The target is a YCII-related domain-containing protein from Tumebacillus.

Target sequence: MSQQSAYLYLLSPSRPDLAETSTPEEQSIIGEHFAYLQQLLAEDKLVLAGRTMDFDPIGLCIFYADSPEQAQEIANNDPAVVKGVMTVTVRPYGIALLKGRD

Starting nanobody, numbered sequentially rather than by an antibody scheme: QVKLEESGGGLVQAGGSLRLSCAASGSTDSIYSMGWFRQAPGKEREFVADIEWRSGSTYYADSVKGRFTIYRDNYKNTVYLQMNSLKPEDTAVYYCNARSPGTWYWYWGQGTQVTVSS

Here is the predicted structure of the unmutated complex.
């Protein structure tokens, strides 16, 4: 069984007003994005997903992938990224501590 | 989905007081914060006040500090904005706002008009 490594998945809105002034089309794409993350969670790939709750949000996910190339592909296939509502950066990530992990 | 319904707007004389209410319905367990924005004719919408749902921490725009108070009723899923010492420049449509970690977009009410006459 292959060992998977963790990756950091950072999302930023493609425009600064996205959260405040999202259009119905952008809201629909954000819904597809959430469903995509839910699918990663169901596949046991997603460790967490969330975003900062100040008024200048950055999204953060931690997920497992088999390689840096797969990690980038997973991030690039996010509907929010594909449809240009958000941009993404992927970086290798070391999980040092996690609640519920002994 | 969260739906927001504002009430309490109206016409008031300068120096007077008004209380706005906003009731949240739907998936309210996911709410992180609720608050108020306002928009005067020809102006951009601006932040007024916000309250974090679990902590009760409050935040205010400088222009309303000391005059406006935001507070909540957890049992009714309702936030209130008590507006005292009202000025003509407070005239605007006031929009209730809610934010949830479950979505990137904010939830908005339909707005309630506040008019402060001199």
């Amino acid at each position: 069984m292959s060992q998977q490594s963790a990756y950091l998945y950072l999302l930023s809105p493609s425009r600064p007003d996205l959260a405040e002034t999202s259009t119905p089309e952008e809201q629909s794409i954000i819904g597809e994005h959430f469903a995509y993350l839910q699918q990663l969670l169901a596949e046991d790939k997603l460790v967490l997903a969330g975003r900062t709750m100040d008024f200048d949000p950055i999204g953060l996910c931690i997920f497992y992938a088999d390689s840096p190339e797969q990690a980038q592909e997973i991030a690039n296939n996010d509907p929010a990224v594909v449809k240009g509502v958000m941009t993404v950066t992927v970086r290798p990530y070391g999980i040092a501590l996690l609640k519920g992990r002994d | 989905q969260v739906k927001l319904e504002e009430s309490g707007g109206g016409l008031v004389q300068a120096g007077g007081s008004l209380r706005l209410s906003c009731a949240a319905s739907g998936s309210t367990d996911s709410i992180y914060s609720m608050g108020w924005f306002r928009q005067a004719p020809g102006k951009e919408r601006e932040f007024v006040a916000d309250i974090e749902w679990r902590s009760g921490s409050t935040y205010y725009a400088d222009s309303v500090k000391g005059r406006f108070t935001i507070y909540r009723d957890n049992y009714k899923n309702t936030v209130y904005l008590q507006m005292n010492s009202l000025k003509p420049e407070d005239t605007a449509v006031y929009y209730c706002n809610a934010r949830s970690p479950g979505t990137w977009y904010w939830y908005w009410g339909q707005g309630t008009q506040v008019t402060v006459s001199s």

All structures and binding changes here are predicted and scored by computer, not measured.

The first candidate puts alanine in place of Trp106, a residue in the binder's CDR3 loop that rests against the target's Ala19, Glu20 and Phe55. It is expected to be a weaker binder than the starting design. The backbone hydrogen bond to Ala19 survives, but the side-chain packing goes, and the binder's Arg45 and Trp108 both let go of Glu20. The large ring probably helps hold this edge of the interface together.

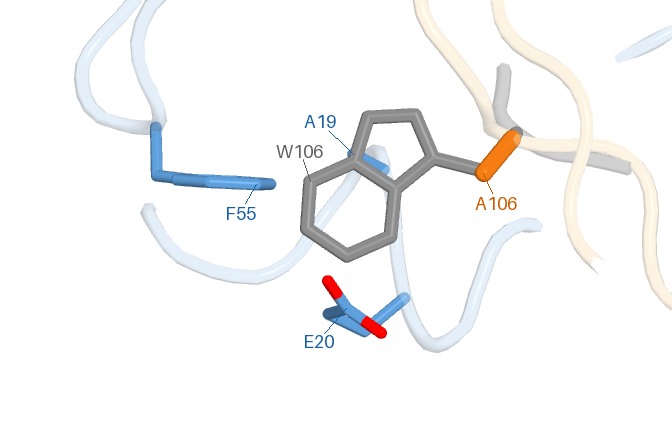
Alanine in place of Trp106, with the old side chain gray, the new one orange, and target Ala19, Glu20 and Phe55 blue. These views use one predicted model apiece and draw its polar contacts as dashes; some don't hold up in repeat predictions, and the text doesn't count them.

Next, phenylalanine in place of Trp106 is paired with methionine in place of Tyr105, which lies against Gln27 and Ile30 on a target helix. The pair comes out behind in the prediction. Methionine keeps both helix contacts, while phenylalanine no longer reaches target Phe55, and the salt bridge from binder Arg45 to target Glu20 is lost. The smaller ring may be responsible, though neither swap is tested alone.

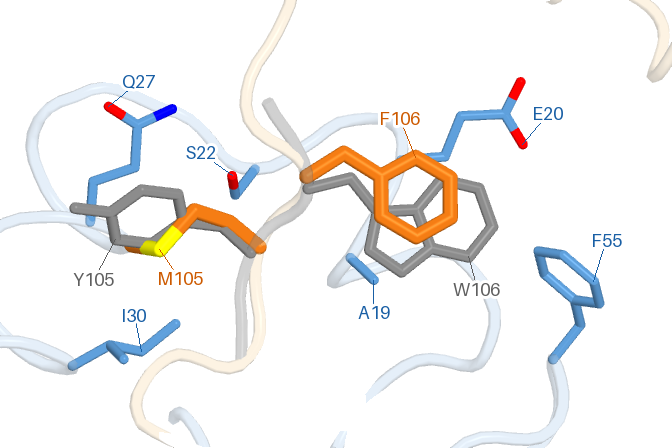
Phenylalanine in place of Trp106 and methionine in place of Tyr105, with target Ala19, Glu20, Gln27, Ile30 and Phe55.

In CDR1, serine goes in place of Tyr32, whose ring leans on the target's Met53. This candidate is inferior by the score. Serine only grazes the methionine, which suggests that a short polar side chain leaves this nonpolar surface poorly covered.

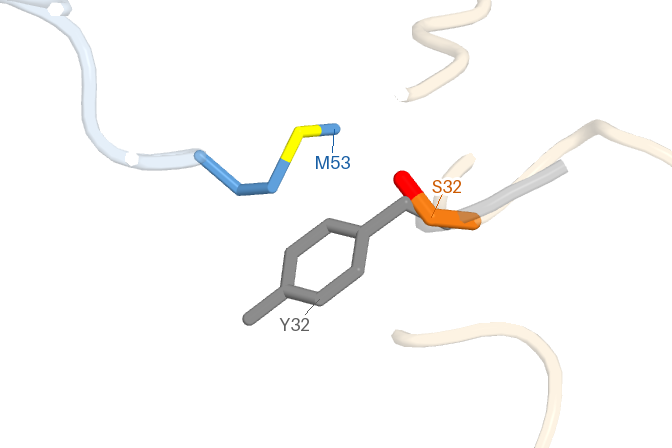
Serine in place of Tyr32, beside target Met53.

Another candidate combines leucine in place of Tyr32 with serine in place of Trp104. That CDR3 tryptophan sits in a largely hydrophobic target pocket formed by Pro13, Ile30, Arg51, Pro57, Ile58, Gly59 and Met86. The swaps are expected to reduce affinity greatly, and no reliable bound arrangement emerges. Emptying the pocket is a plausible cause, but the leucine may contribute.

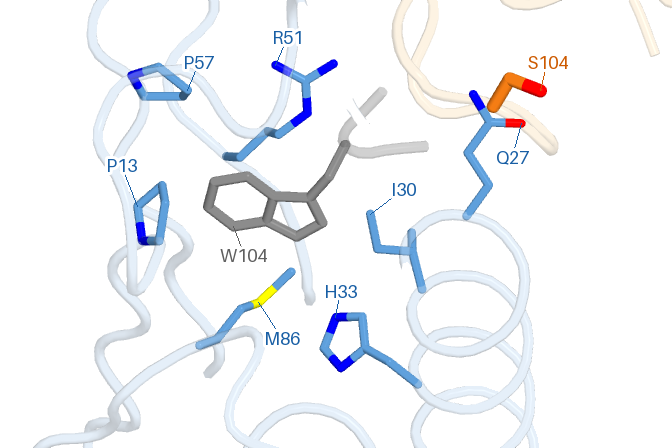
Serine in place of Trp104, laid onto the earlier design's pose among target Pro13, Ile30, Arg51, Pro57 and Met86.

Leucine in place of Tyr32 is then paired with serine in place of Arg99. This CDR3 arginine hydrogen-bonds to the backbone of target Met53 and Asp54 and lies against Phe55 in the same loop. The candidate comes out far behind in the prediction, with its position on the target uncertain. Serine is presumably too short to make the arginine's bonds.

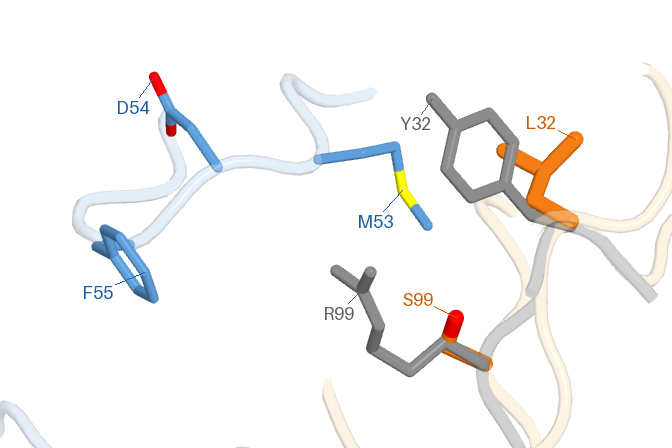
Serine in place of Arg99 and leucine in place of Tyr32, with target Met53, Asp54 and Phe55.

The same two neighbors of target Met53 now receive aromatic residues: phenylalanine in place of Tyr32 and tryptophan in place of Arg99. By the score, the result is far inferior. Both rings touch Met53, and tryptophan also meets Asp54, but the hydrogen bonds to that loop disappear, as do the framework's contacts with target Glu20. Bulk appears to be a poor substitute for arginine's hydrogen-bond donors.

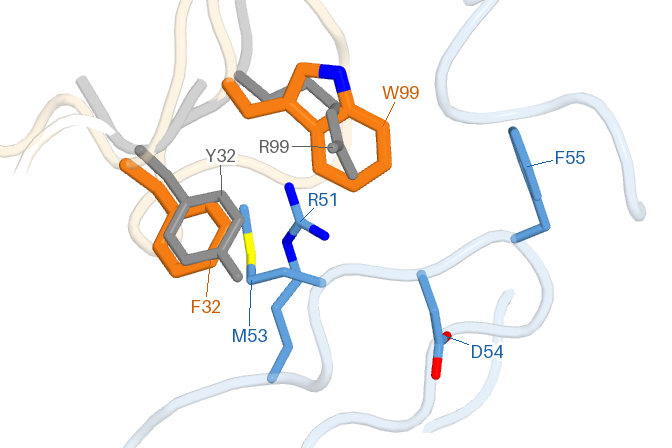
Tryptophan in place of Arg99 and phenylalanine in place of Tyr32, with target Arg51, Met53, Asp54 and Phe55.

Facing that same target loop, the next candidate has serine in place of Tyr32 and threonine in place of Arg99. A much weaker binder is expected, and the complex cannot be modelled with confidence. Since serine at 32 costs less on its own, the threonine probably adds to the damage.

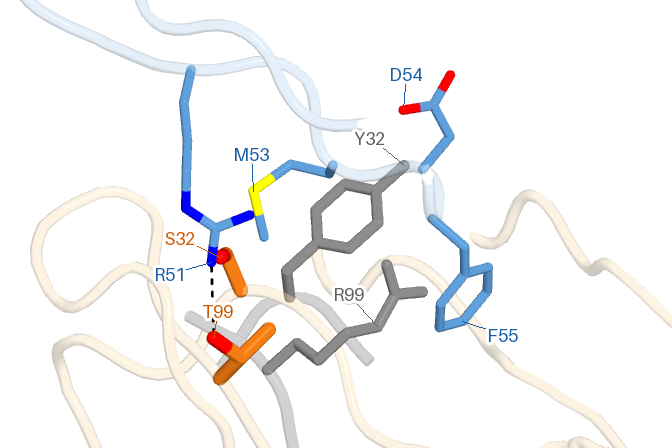
Threonine in place of Arg99 and serine in place of Tyr32, with target Arg51, Met53, Asp54 and Phe55.

Proline in place of Arg99 comes with phenylalanine in place of Pro101, another CDR3 residue touching target Met53. The prediction puts this candidate far behind. The new proline touches Met53 without hydrogen bonding, and the phenylalanine reaches target Phe34 and Arg51. Binder Gly102 gains a backbone bond to target Gly31, while binder Thr103 loses its bond to Arg51 and the Glu20 salt bridge breaks. Moving a rigid proline likely reshapes CDR3, and the new contacts do not seem to repay the losses.

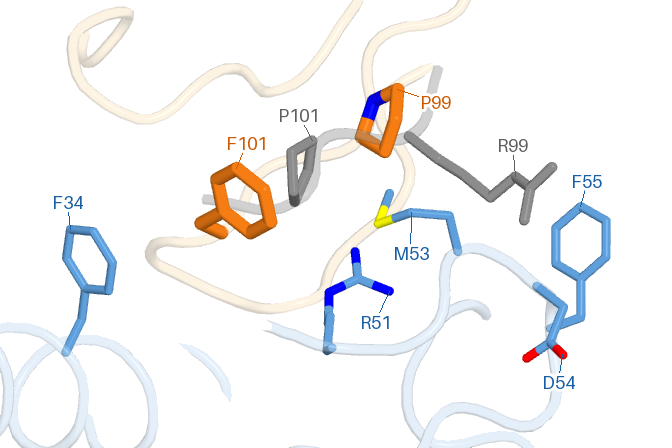
Proline in place of Arg99 and phenylalanine in place of Pro101, with target Phe34, Arg51, Met53, Asp54 and Phe55.

Those two contacts with target Met53 change again, with leucine in place of Arg99 and serine in place of Pro101. Affinity is expected to be sharply reduced, and no dependable docking is found. Leucine's side chain cannot donate hydrogen bonds and serine may loosen the loop, but their effects cannot be separated.

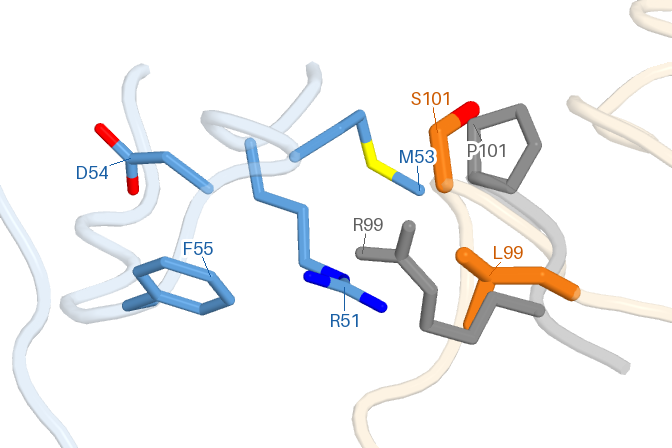
Leucine in place of Arg99 and serine in place of Pro101, with target Arg51, Met53, Asp54 and Phe55.

The starting design next receives leucine in place of Gly102, a CDR3 residue that just brushes target Phe34. This candidate is superior by the score and becomes the running best. Leucine settles against the Phe34 ring, and binder Pro101 gains a backbone hydrogen bond to target Arg51, although binder Trp108 loses its packing with target Glu20. The gain probably comes from covering an aromatic surface that glycine leaves bare.

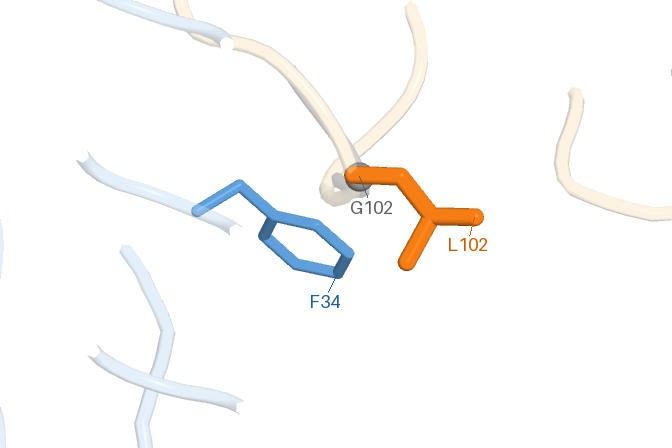
Leucine in place of Gly102, beside target Phe34.

With Leu102 carried forward, aspartate is tried in place of Ser100, whose backbone hydrogen-bonds to target Arg51. The candidate comes out about level in the prediction and is not kept. The backbone bond persists, and the acid forms no salt bridge with the arginine, so the side chain seems to contribute little directly.

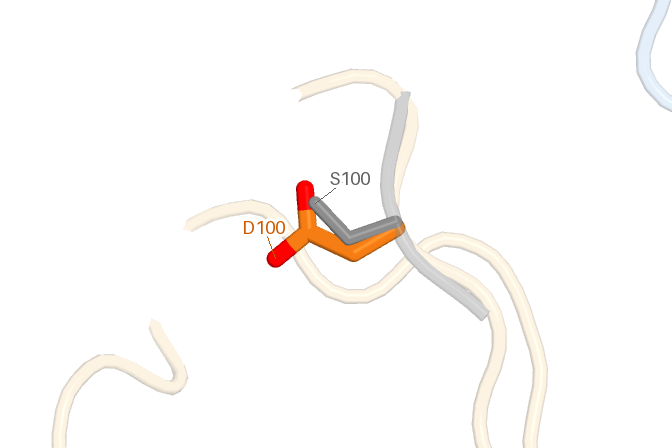
Aspartate in place of Ser100, with no target residue near enough to be drawn.

Glutamate in place of Tyr105 alters the residue lying along target Gln27 and Ile30. The swap is expected to reduce affinity. Glutamate keeps Gln27 but loses Ile30, and contacts gained elsewhere with target Asp54 and Phe55 do not compensate. A charged group is probably a poor partner for the nonpolar isoleucine.

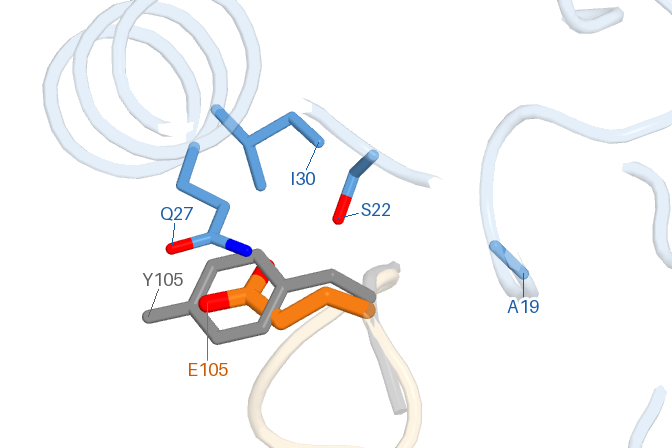
Glutamate in place of Tyr105, with target Ala19, Ser22, Gln27 and Ile30.

The following candidate has leucine in place of Ser100, the backbone partner of target Arg51, and phenylalanine in place of Trp104, the pocket residue. It comes out ahead in the prediction, and both swaps join Leu102 in the running best. Leu100 keeps the backbone bond. Phe104 gives up target Gly59 but reaches Leu18 and Ala19, and its backbone bonds to Arg51 as that of binder Pro101 lets go. The binder's Phe47 and Asp50 also close in on target Phe55. The smaller ring may seat more comfortably in the pocket, but the credit belongs to the pair.

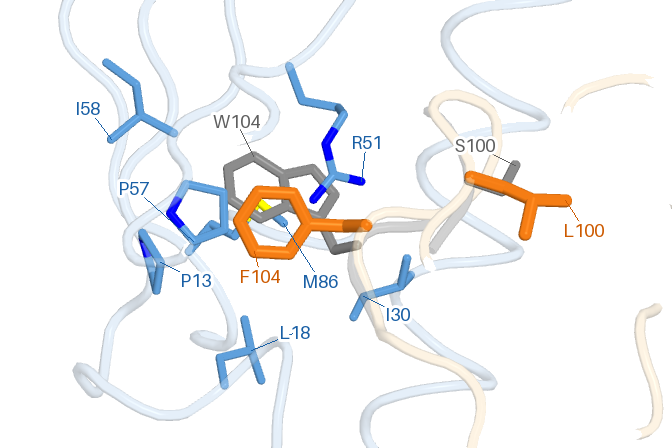
Phenylalanine in place of Trp104 and leucine in place of Ser100, with target Pro13, Leu18, Ile30, Arg51, Pro57, Ile58 and Met86.

Proline is then put in place of Phe104, the pocket's new occupant. This is inferior by the score to the running best. Of the pocket residues, proline touches only Ile30, Arg51 and Met86. The backbone bonds to Arg51 from binder positions 100 and 104 vanish, though Pro101 regains its own. The compact ring likely fills too little of the space.

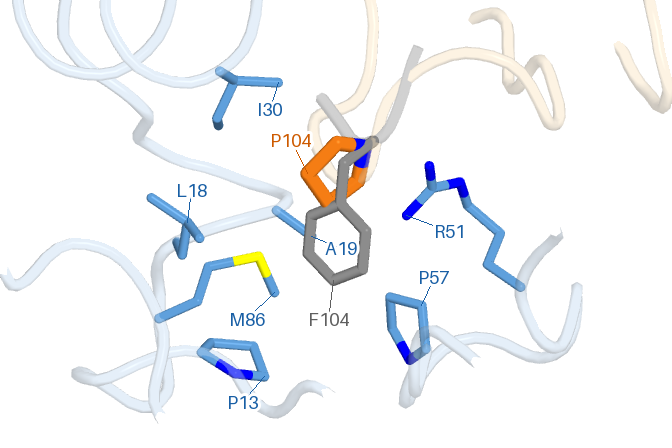
Proline in place of Phe104, among target Pro13, Leu18, Ala19, Ile30, Arg51, Pro57 and Met86.

Serine in place of Phe104 and arginine in place of Tyr105 together change the pocket residue and its neighbor against target Gln27 and Ile30. The candidate is expected to be a far weaker binder, and it finds no trustworthy placement. Removing adjacent aromatic rings probably strips CDR3 of much of its hydrophobic grip.

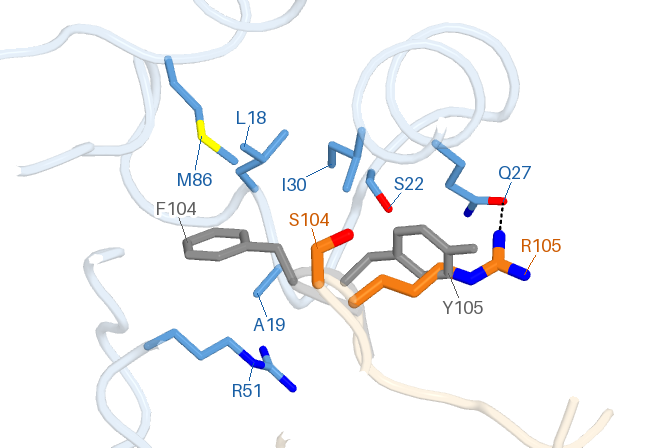
Serine in place of Phe104 and arginine in place of Tyr105, with target Leu18, Ala19, Gln27, Ile30, Arg51 and Met86.

Serine in place of Phe104 is also tried alone in the pocket. It comes out behind in the prediction, though by less than the pair. Serine touches target Ile30 and hydrogen-bonds to Arg51, but most pocket contacts and the Glu20 salt bridge are gone. A polar bond apparently cannot replace a buried ring, and the milder loss suggests that arginine at 105 adds harm in the preceding candidate.

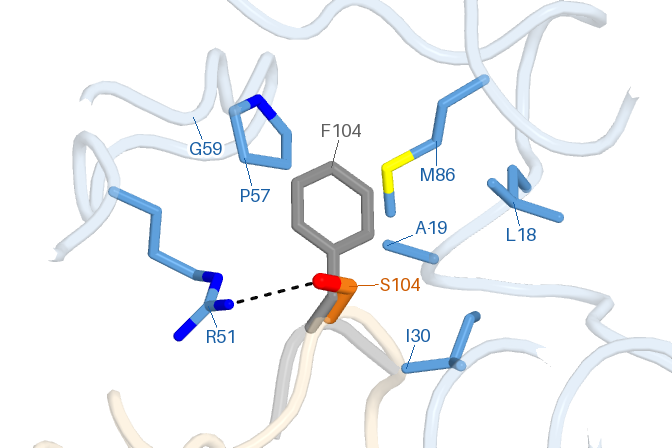
Serine in place of Phe104, among target Leu18, Ala19, Ile30, Arg51, Pro57, Gly59 and Met86.

Back in CDR1, lysine goes in place of Tyr32, against target Met53. This single swap is far inferior by the score. Lysine still touches Met53, but the Glu20 salt bridge breaks and binder Phe104 shifts from target Leu18 and Ala19 toward Gly59. The local contact does not explain so large a loss; a positive charge may be unwelcome beside the methionine.

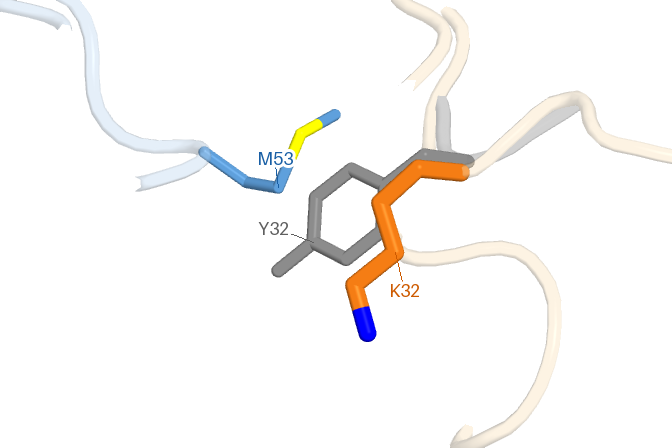
Lysine in place of Tyr32, beside target Met53.

Glutamine in place of Asp50, a CDR2 residue against target Phe55, is combined with threonine in place of Tyr105, the partner of target Gln27 and Ile30. The swaps are expected to reduce affinity substantially. Glutamine hardly reaches Phe55, while threonine keeps Gln27 and hydrogen-bonds to target Ser22 but loses Ile30. The Glu20 salt bridge and the bond from binder Phe104 to target Arg51 also go. Thinner packing at either site could be responsible.

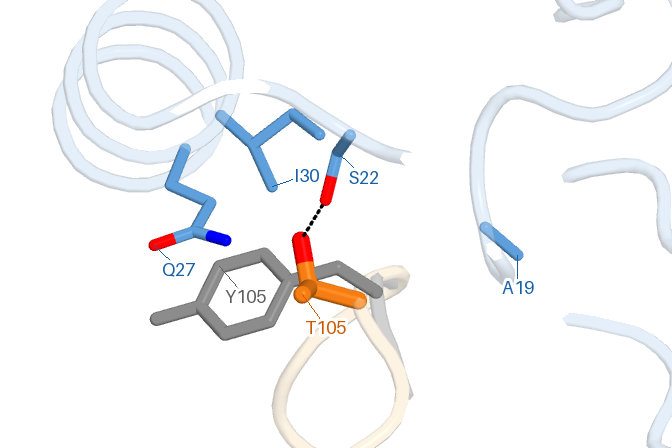
Threonine in place of Tyr105, with target Ala19, Ser22, Gln27 and Ile30.

The best design overall has leucine in place of Ser100, leucine in place of Gly102 and phenylalanine in place of Trp104. It comes out far ahead of the start in the prediction, with a confidently modelled interface.

Final sequence: QVKLEESGGGLVQAGGSLRLSCAASGSTDSIYSMGWFRQAPGKEREFVADIEWRSGSTYYADSVKGRFTIYRDNYKNTVYLQMNSLKPEDTAVYYCNARLPLTFYWYWGQGTQVTVSS

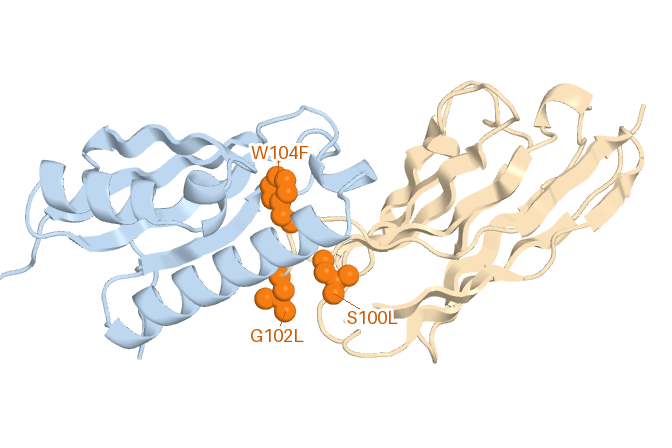
The whole final complex, with the target pale blue, the binder pale orange, and side chains that differ from the start as orange spheres.

The predictions favor a binder whose CDR3 covers the target's nonpolar surfaces while offering backbone hydrogen bonds to its Arg51. Binder position 104 wants an aromatic ring for the pocket, with phenylalanine alongside Leu100 doing best. Leucine at 102 suits target Phe34, tyrosine at 105 suits target Gln27 and Ile30, and tryptophan at 106 spans target Ala19, Glu20 and Phe55.

At the target loop from Met53 to Phe55, the predictions favor keeping the binder's Tyr32 for packing and Arg99 for hydrogen bonding. Every candidate lacking that arginine falls far behind, although each also carries a second swap. The salt bridge from framework Arg45 to target Glu20 also seems worth preserving, since many inferior candidates lose it, though it is never tested directly. The changes to avoid are serine or lysine at 32, serine or proline at 104, charged residues at 105 and alanine at 106, all of which trade an aromatic ring for a small or charged side chain.